User: What is the target, and where does the binder sit?

Reply: It is an ACB domain-containing protein from Flavobacteriaceae, possibly one domain of a longer chain. The site is largely helical, with a loop along one side. All structures and binding effects here are computed, not measured.

User: The target sequence is: MTDLDKRFNKAFEIASAMTDVLPPDIMLRFYAFYTIGKSETNIHIPSGESPVRNGFKLNALFQYNHLSTDEAKEKYIEIVEKYTNQKID

The starting minibinder, three helices after a leading loop, is: QPPPFFEPPPKQDNSPKARQMRRAVKEQKKEVEKELKKEPTEELRLALEMYEAFERGDPEGYRRAYERLWEAAQ

Structure prediction before any mutation:
């Protein structure tokens, strides 16, 4: 497990423990960076019960489709640090 | 404010990424059509409109539906 992977996993733990309500556009960035960072190959079809909300999720994934997996991990760490005022390793 | 809309690839763009995006959109369009048969709502109609505009490579149609859907979902 790389240092980047350890920091990415820590960021997810911190984000999962968040109690603050964030604006929906910010939450879509959390979603997109995490989803791309976990993915290894393809644009994933959103797994939701709402095809309406899946439209926003797809739009976000498309916006960031140019990111590599590692780039998405770095951006995920960055956005978690910003909105929790923490430094992750 | 809504996140920026993603500009749909032009219809003539047959790159692997454009095809992958359209495939994902087509799958979601099928789900919207299924839900519309159960209970037609304005949100579902806007989502369908958005996906159809994406498939035809119509960024203005996509943007309008995307923005209206965001407003309705807030």
């Amino acid at each position: 497990m790389t240092d980047l992977d350890k920091r990415f996993n820590k960021a997810f733990e911190i984000a999962s423990a968040m109690t603050d309500v964030l604006p929906p556009d910010i939450m879509l960035r959390f979603y997109a960076f995490y989803t791309i960072g976990k993915s290894e190959t393809n644009i994933h079809i959103p797994s939701g019960e709402s095809p309406v909300r899946n439209g926003f999720k797809l739009n976000a994934l498309f916006q960031y489709n140019h990111l590599s997996t590692d780039e998405a991990k770095e951006k995920y760490i960055e956005i978690v640090e910003k909105y929790t005022n923490q430094k992750i390793d | 404010q809504p996140p920026p809309f993603f500009e749909p690839p032009p219809k003539q763009d047959n790159s692997p990424k454009a095809r992958q995006m359209r495939r994902a959109v087509k799958e979601q369009k099928k789900e919207v059509e299924k839900e519309l048969k159960k209970e037609p709502t304005e949100e579902l109609r806007l989502a369908l409109e958005m996906y159809e505009a994406f498939e035809r490579g119509d960024p203005e149609g996509y943007r309008r539906a995307y923005e209206r859907l965001w407003e309705a979902a807030q």

Each step is compared with the template, the best design so far. The first makes the binder replacements Phe5Ser and Met21Val. Phe5's backbone hydrogen-bonds to target Gln63, while Met21, in helix 1, lies against target Ile43, Phe62 and Asn65. What happens?

Reply: Predicted binding is weaker, so the template stays. Ser5 loses the bond, and Val21 reaches only target Phe62, probably being too short to span the patch.

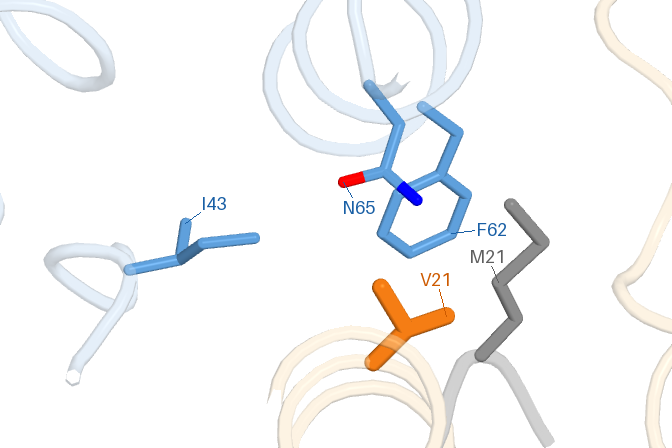
Met21Val near target Ile43, Phe62 and Asn65, with the old side chain gray, the new orange and target residues blue. Here and below, any dashes link polar atoms that lie close in one sampled model; the text counts only contacts that most of the models share.

User: What about Lys17Glu with Tyr66Glu? Lys17 touches target Asn65. Tyr66, in helix 3, rests on target Phe56 and Asn59, hydrogen-bonding to the latter.

Reply: That is a predicted loss. Glu17 only grazes target Asn65, Glu66 only grazes Asn59, and the binder's loop loses hydrogen bonds. A carboxylate is probably a poor neighbor for target Phe56.

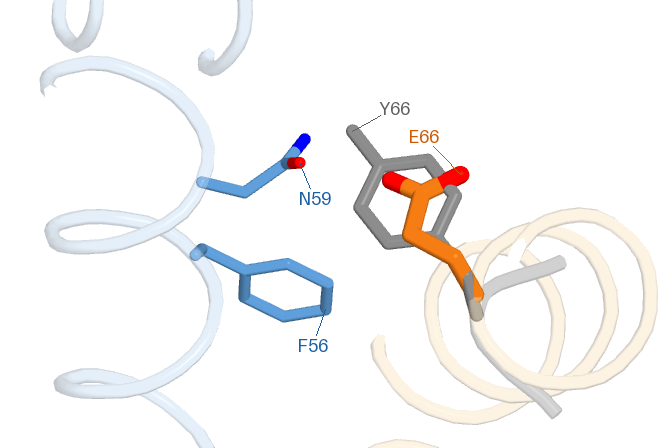
Tyr66Glu beside target Phe56 and Asn59.

User: Next come Phe6Ile and Leu44Thr. Phe6 contacts target Phe62 and Gln63, its backbone bonding to Asn59. Leu44, in helix 2, brushes target Val52.

Reply: These are expected to reduce affinity sharply. Ile6 keeps the same partners and Thr44 skims target Pro51, though the loop's backbone bonds to target Gln63 vanish. The contacts don't fully explain so large a drop.

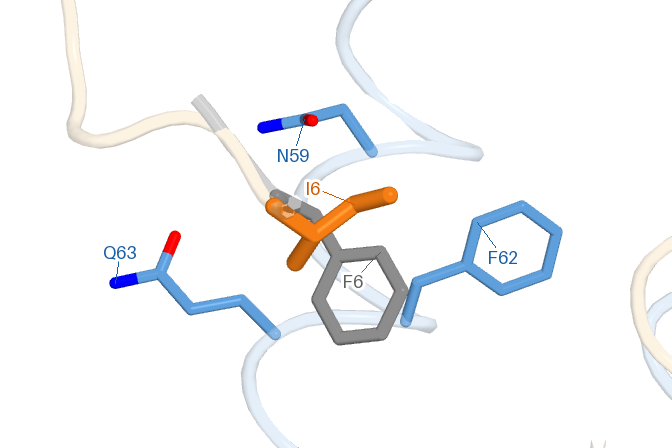
Phe6Ile with target Asn59, Phe62 and Gln63.

User: And Lys17Ala with Gln28Phe? Lys17 meets target Asn65, while Gln28, in helix 1, touches target Leu58 and hydrogen-bonds to Asn54.

Reply: The result is a large predicted loss. Ala17 has no lasting contact. Phe28 adds target Ile43, His44 and Ile45 but forfeits the bond, and its bulk may displace helix 1, where other contacts shift.

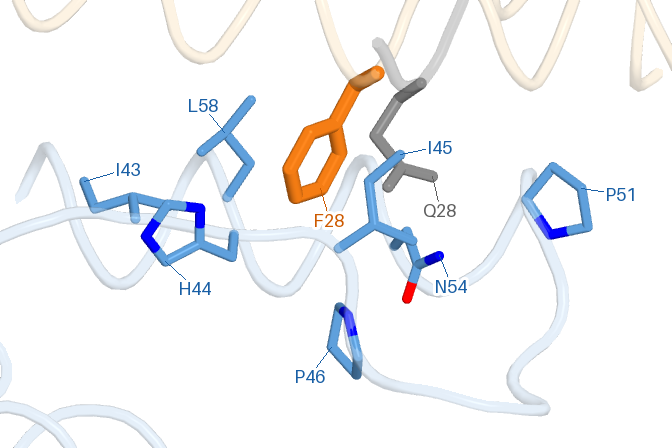
Gln28Phe among target Ile43, His44, Ile45, Asn54 and Leu58.

User: How do Gln1Asn and Phe6His fare? Gln1 brushes target Asp25, and Phe6 engages target Asn59, Phe62 and Gln63.

Reply: Predicted binding is about the same, and the template is kept. Asn1 still brushes target Asp25, while His6 merely grazes Gln63. Binder Tyr62 settles against target Asn59 and Phe62, perhaps compensating.

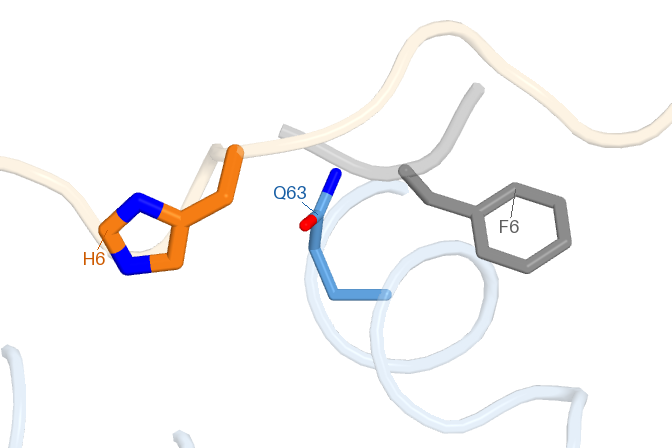
Phe6His near target Gln63, with the old binder overlaid on the new pose.

User: Suppose Met21Arg accompanies Tyr66Glu. Met21 spans target Ile43, Phe62 and Asn65, and Tyr66 covers target Phe56 and Asn59.

Reply: Predicted binding is much weaker. Arg21 retains only target Phe62, and Glu66 bonds to Asn59 but leaves Phe56. Both likely put charge where nonpolar surface fits better.

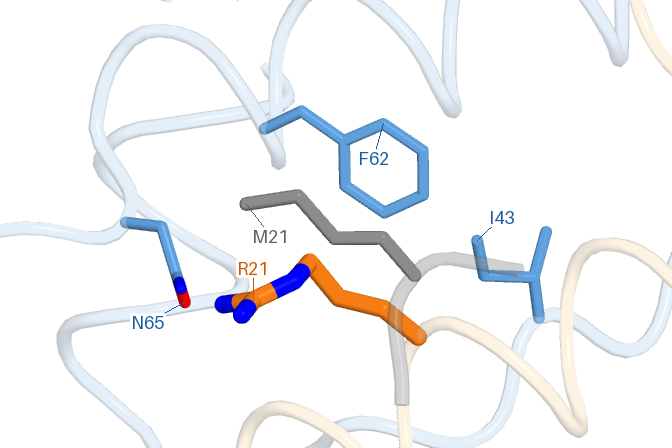
Met21Arg with target Ile43, Phe62 and Asn65.

User: What of Phe6Met and Lys17Arg? Phe6 lies on target Phe62 and Gln63 with its backbone bond to Asn59, and Lys17 touches target Asn65.

Reply: The pair is expected to reduce affinity. Arg17 gains hydrogen bonds to target Asn65, but Met6, though still in contact, loses the backbone bond. A flexible side chain may anchor the loop less well than a ring.

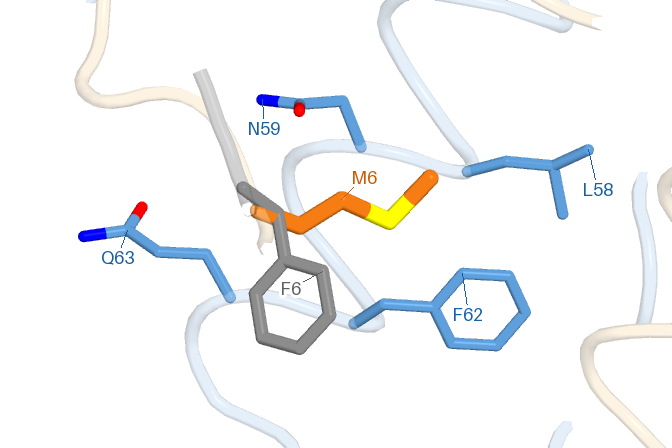
Phe6Met against target Leu58, Asn59, Phe62 and Gln63.

User: Then Gln12Asn and Met21Gln? Gln12, in the loop, has no consistent target partner, while Met21 reaches target Ile43, Phe62 and Asn65.

Reply: They bring a predicted loss. Asn12 stays clear of the target, and Gln21 holds only target Phe62. Glutamine is close to methionine in length, suggesting that nonpolar character matters here as well as reach.

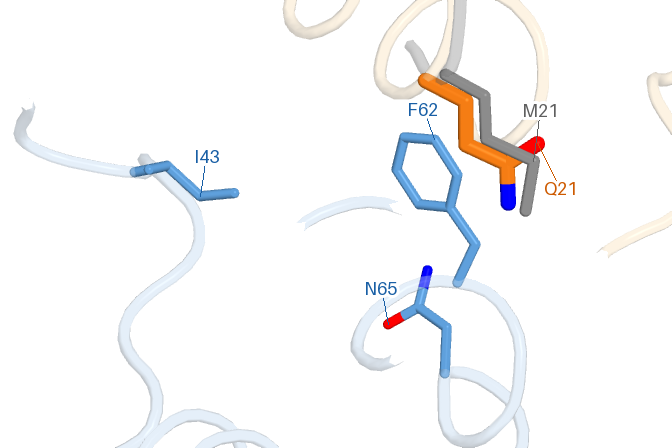
Met21Gln near target Ile43, Phe62 and Asn65.

User: What do Phe5Leu and Val25Ala do? Phe5's backbone bonds to target Gln63, and Val25, in helix 1, sits against target Phe62.

Reply: Predicted binding is weaker. Leu5 loses the bond, and Ala25 only skims target Leu58, probably leaving a gap beside Phe62.

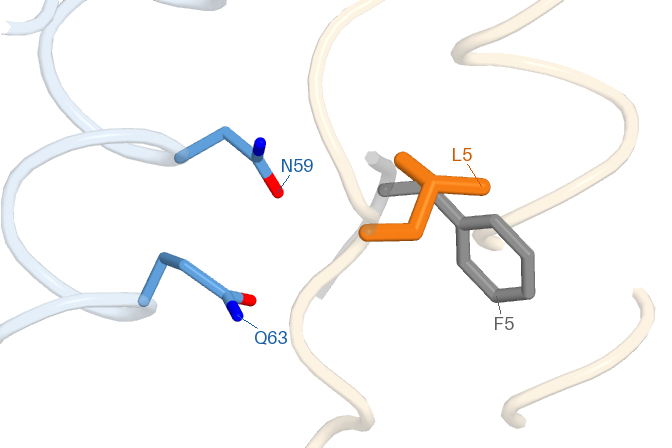
Phe5Leu with target Asn59 and Gln63.

User: How about Phe5Val with Phe6Tyr? Their backbones bond to target Gln63 and Asn59 respectively, and Phe6 also rests on target Phe62 and Gln63.

Reply: This is a predicted gain, and both replacements enter the template. Val5 and Tyr6 preserve those contacts. Elsewhere, binder Ala47 meets target Val52 and binder Tyr66 loses its bond to target Asn59. Branched valine may steady the loop while tyrosine keeps the ring, but the contacts don't clearly explain the gain or say which matters.

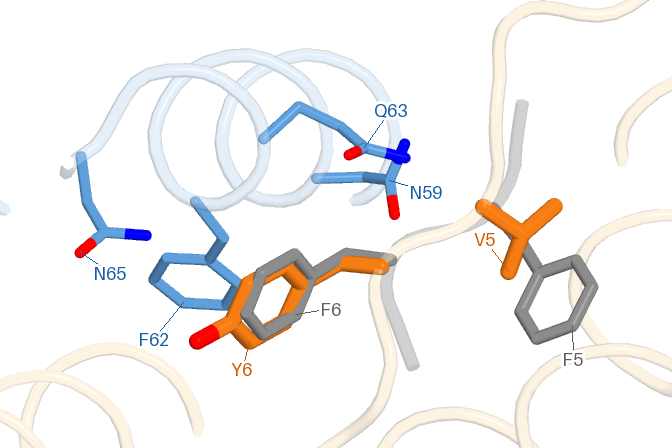
Phe5Val and Phe6Tyr beside target Asn59, Phe62, Gln63 and Asn65.

User: On that template, consider Tyr51His and Tyr66Phe. Tyr51, in helix 2, touches target Gly55 and hydrogen-bonds to the backbone of Pro51 and Gly55. Tyr66 lies on target Phe56 and Asn59.

Reply: Together they are expected to enhance affinity, and both are carried forward. His51 hardly reaches target Gly55, while Phe66 keeps both partners. The loop's backbone bonding to target Gln63 shifts to Tyr6. Dropping Tyr66's hydroxyl, no longer bonded to the target, may ease burial, though neither replacement is isolated.

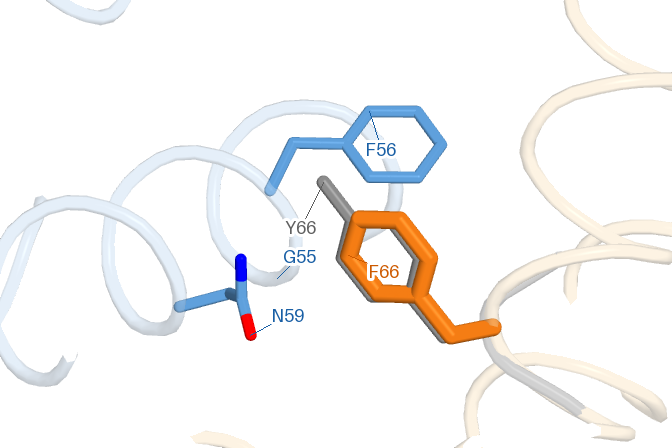
Tyr66Phe with target Gly55, Phe56 and Asn59.

User: What about Glu27Lys and Gln28Val? Glu27 touches target Ile45. Gln28 now bonds to target Pro46's backbone and contacts Leu58.

Reply: Predicted binding is essentially unchanged, so the template stands. Lys27 still touches target Ile45, and Val28 lies against Asn54 and Leu58 without the bond. This edge seems to tolerate either charge at 27 and a compact side chain at 28.

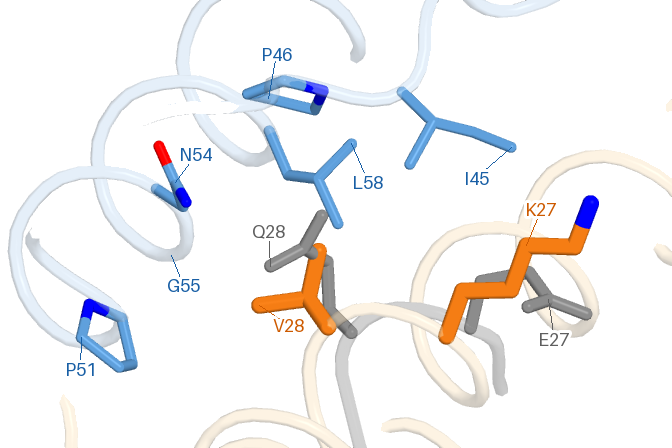
Glu27Lys and Gln28Val near target Ile45, Pro46, Asn54 and Leu58.

User: And Lys17Asn with Ala24Ser? Lys17 now only brushes target Ile43 and Asn65, while Ala24, in helix 1, meets target Leu58.

Reply: Little change in affinity is expected, and neither is adopted. Asn17 hydrogen-bonds to target Asn65, and Ser24 stays against Leu58, probably small enough to fit as alanine does.

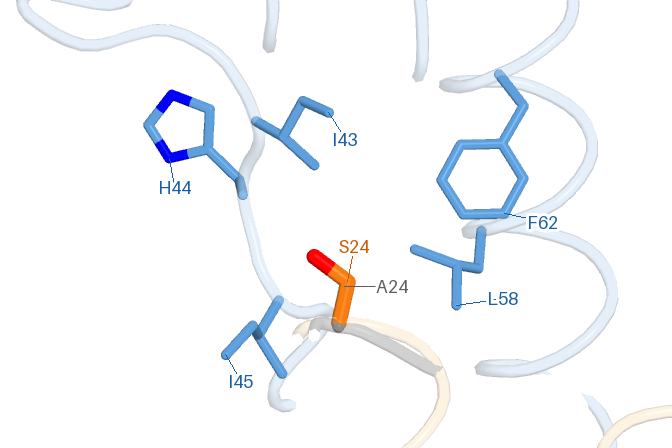
Ala24Ser among target Ile43, Ile45, Leu58 and Phe62.

User: Next are Phe54Tyr and Phe66Tyr. Phe54, in helix 2, contacts target Phe62, and Phe66 contacts target Phe56 and Asn59.

Reply: A predicted loss follows. Both rings keep their partners, but neither hydroxyl bonds to the target. Burying unpaired polar groups may be the cost, consistent with the earlier gain involving Tyr66Phe.

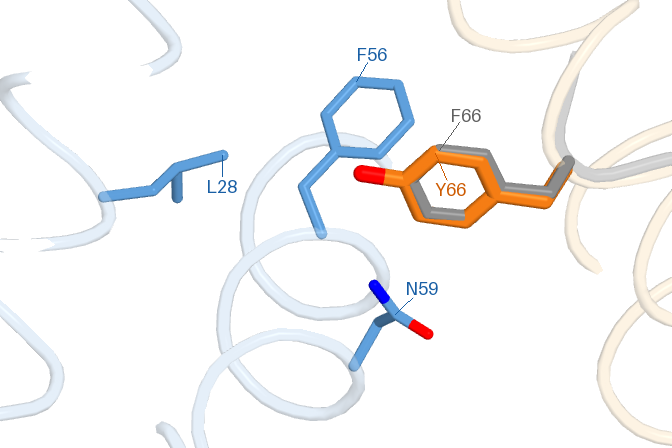
Phe66Tyr beside target Leu28, Phe56 and Asn59.

User: What happens with Gln20Pro and Trp70Ala? Gln20, in helix 1, touches target Ile43. Trp70, in helix 3, covers target Pro24, Asp25, Leu28 and Phe56.

Reply: Predicted binding is far weaker. The binder has no reliable modelled placement, so new contacts can't be read. Proline may disrupt the helix and alanine removes a broad nonpolar anchor; either could be responsible.

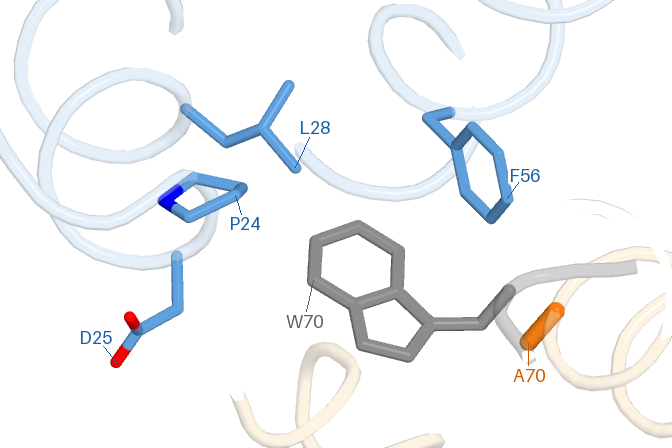
Trp70Ala with target Pro24, Asp25, Leu28 and Phe56.

User: And Leu69Arg with Ala73Ser? In helix 3, Leu69 touches target Val52 and Phe56, and Ala73 touches target Phe56.

Reply: They are expected to reduce affinity greatly. Both keep their neighbors, and Arg69 adds a bond to target Val52's backbone. That probably cannot repay placing charged and polar groups on a hydrophobic patch.

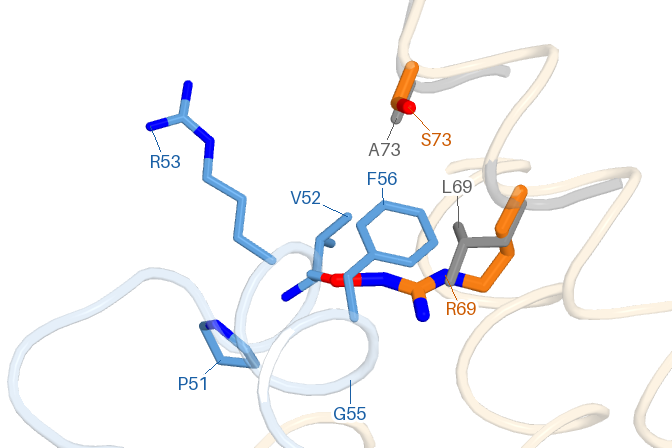
Leu69Arg and Ala73Ser near target Pro51, Val52, Gly55 and Phe56.

User: Which design is best overall?

Reply: The template carrying Phe5Val, Phe6Tyr, Tyr51His and Tyr66Phe. Its predicted binding is much stronger than the starting design's, with a confidently modelled interface. Its sequence is: QPPPVYEPPPKQDNSPKARQMRRAVKEQKKEVEKELKKEPTEELRLALEMHEAFERGDPEGYRRAFERLWEAAQ

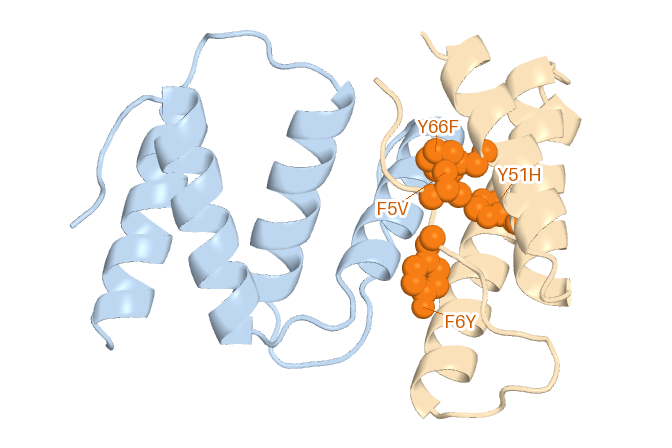
The final complex, target pale blue and binder pale orange, with changed side chains as orange spheres.

User: What does this target want from a binder?

Reply: The predictions favor nonpolar cover on both target phenylalanines, although paired replacements leave individual roles inferred. Around target Phe56, that means binder Phe66, Leu69, Ala73 and the broad ring of Trp70. Around target Phe62, it means long, nonpolar Met21, with Val25, Phe54 and an aromatic ring at 6. The best design also holds target Asn59 and Gln63 through its loop backbone, with valine at 5.

Binder positions 17, 24 and 27 look more forgiving. The predictions argue against charge at 21, 66 or 69, shorter or polar side chains at 21, added hydroxyls at 54 and 66, and a bulky ring at 28. They also disfavor combining proline in helix 1 with the loss of Trp70.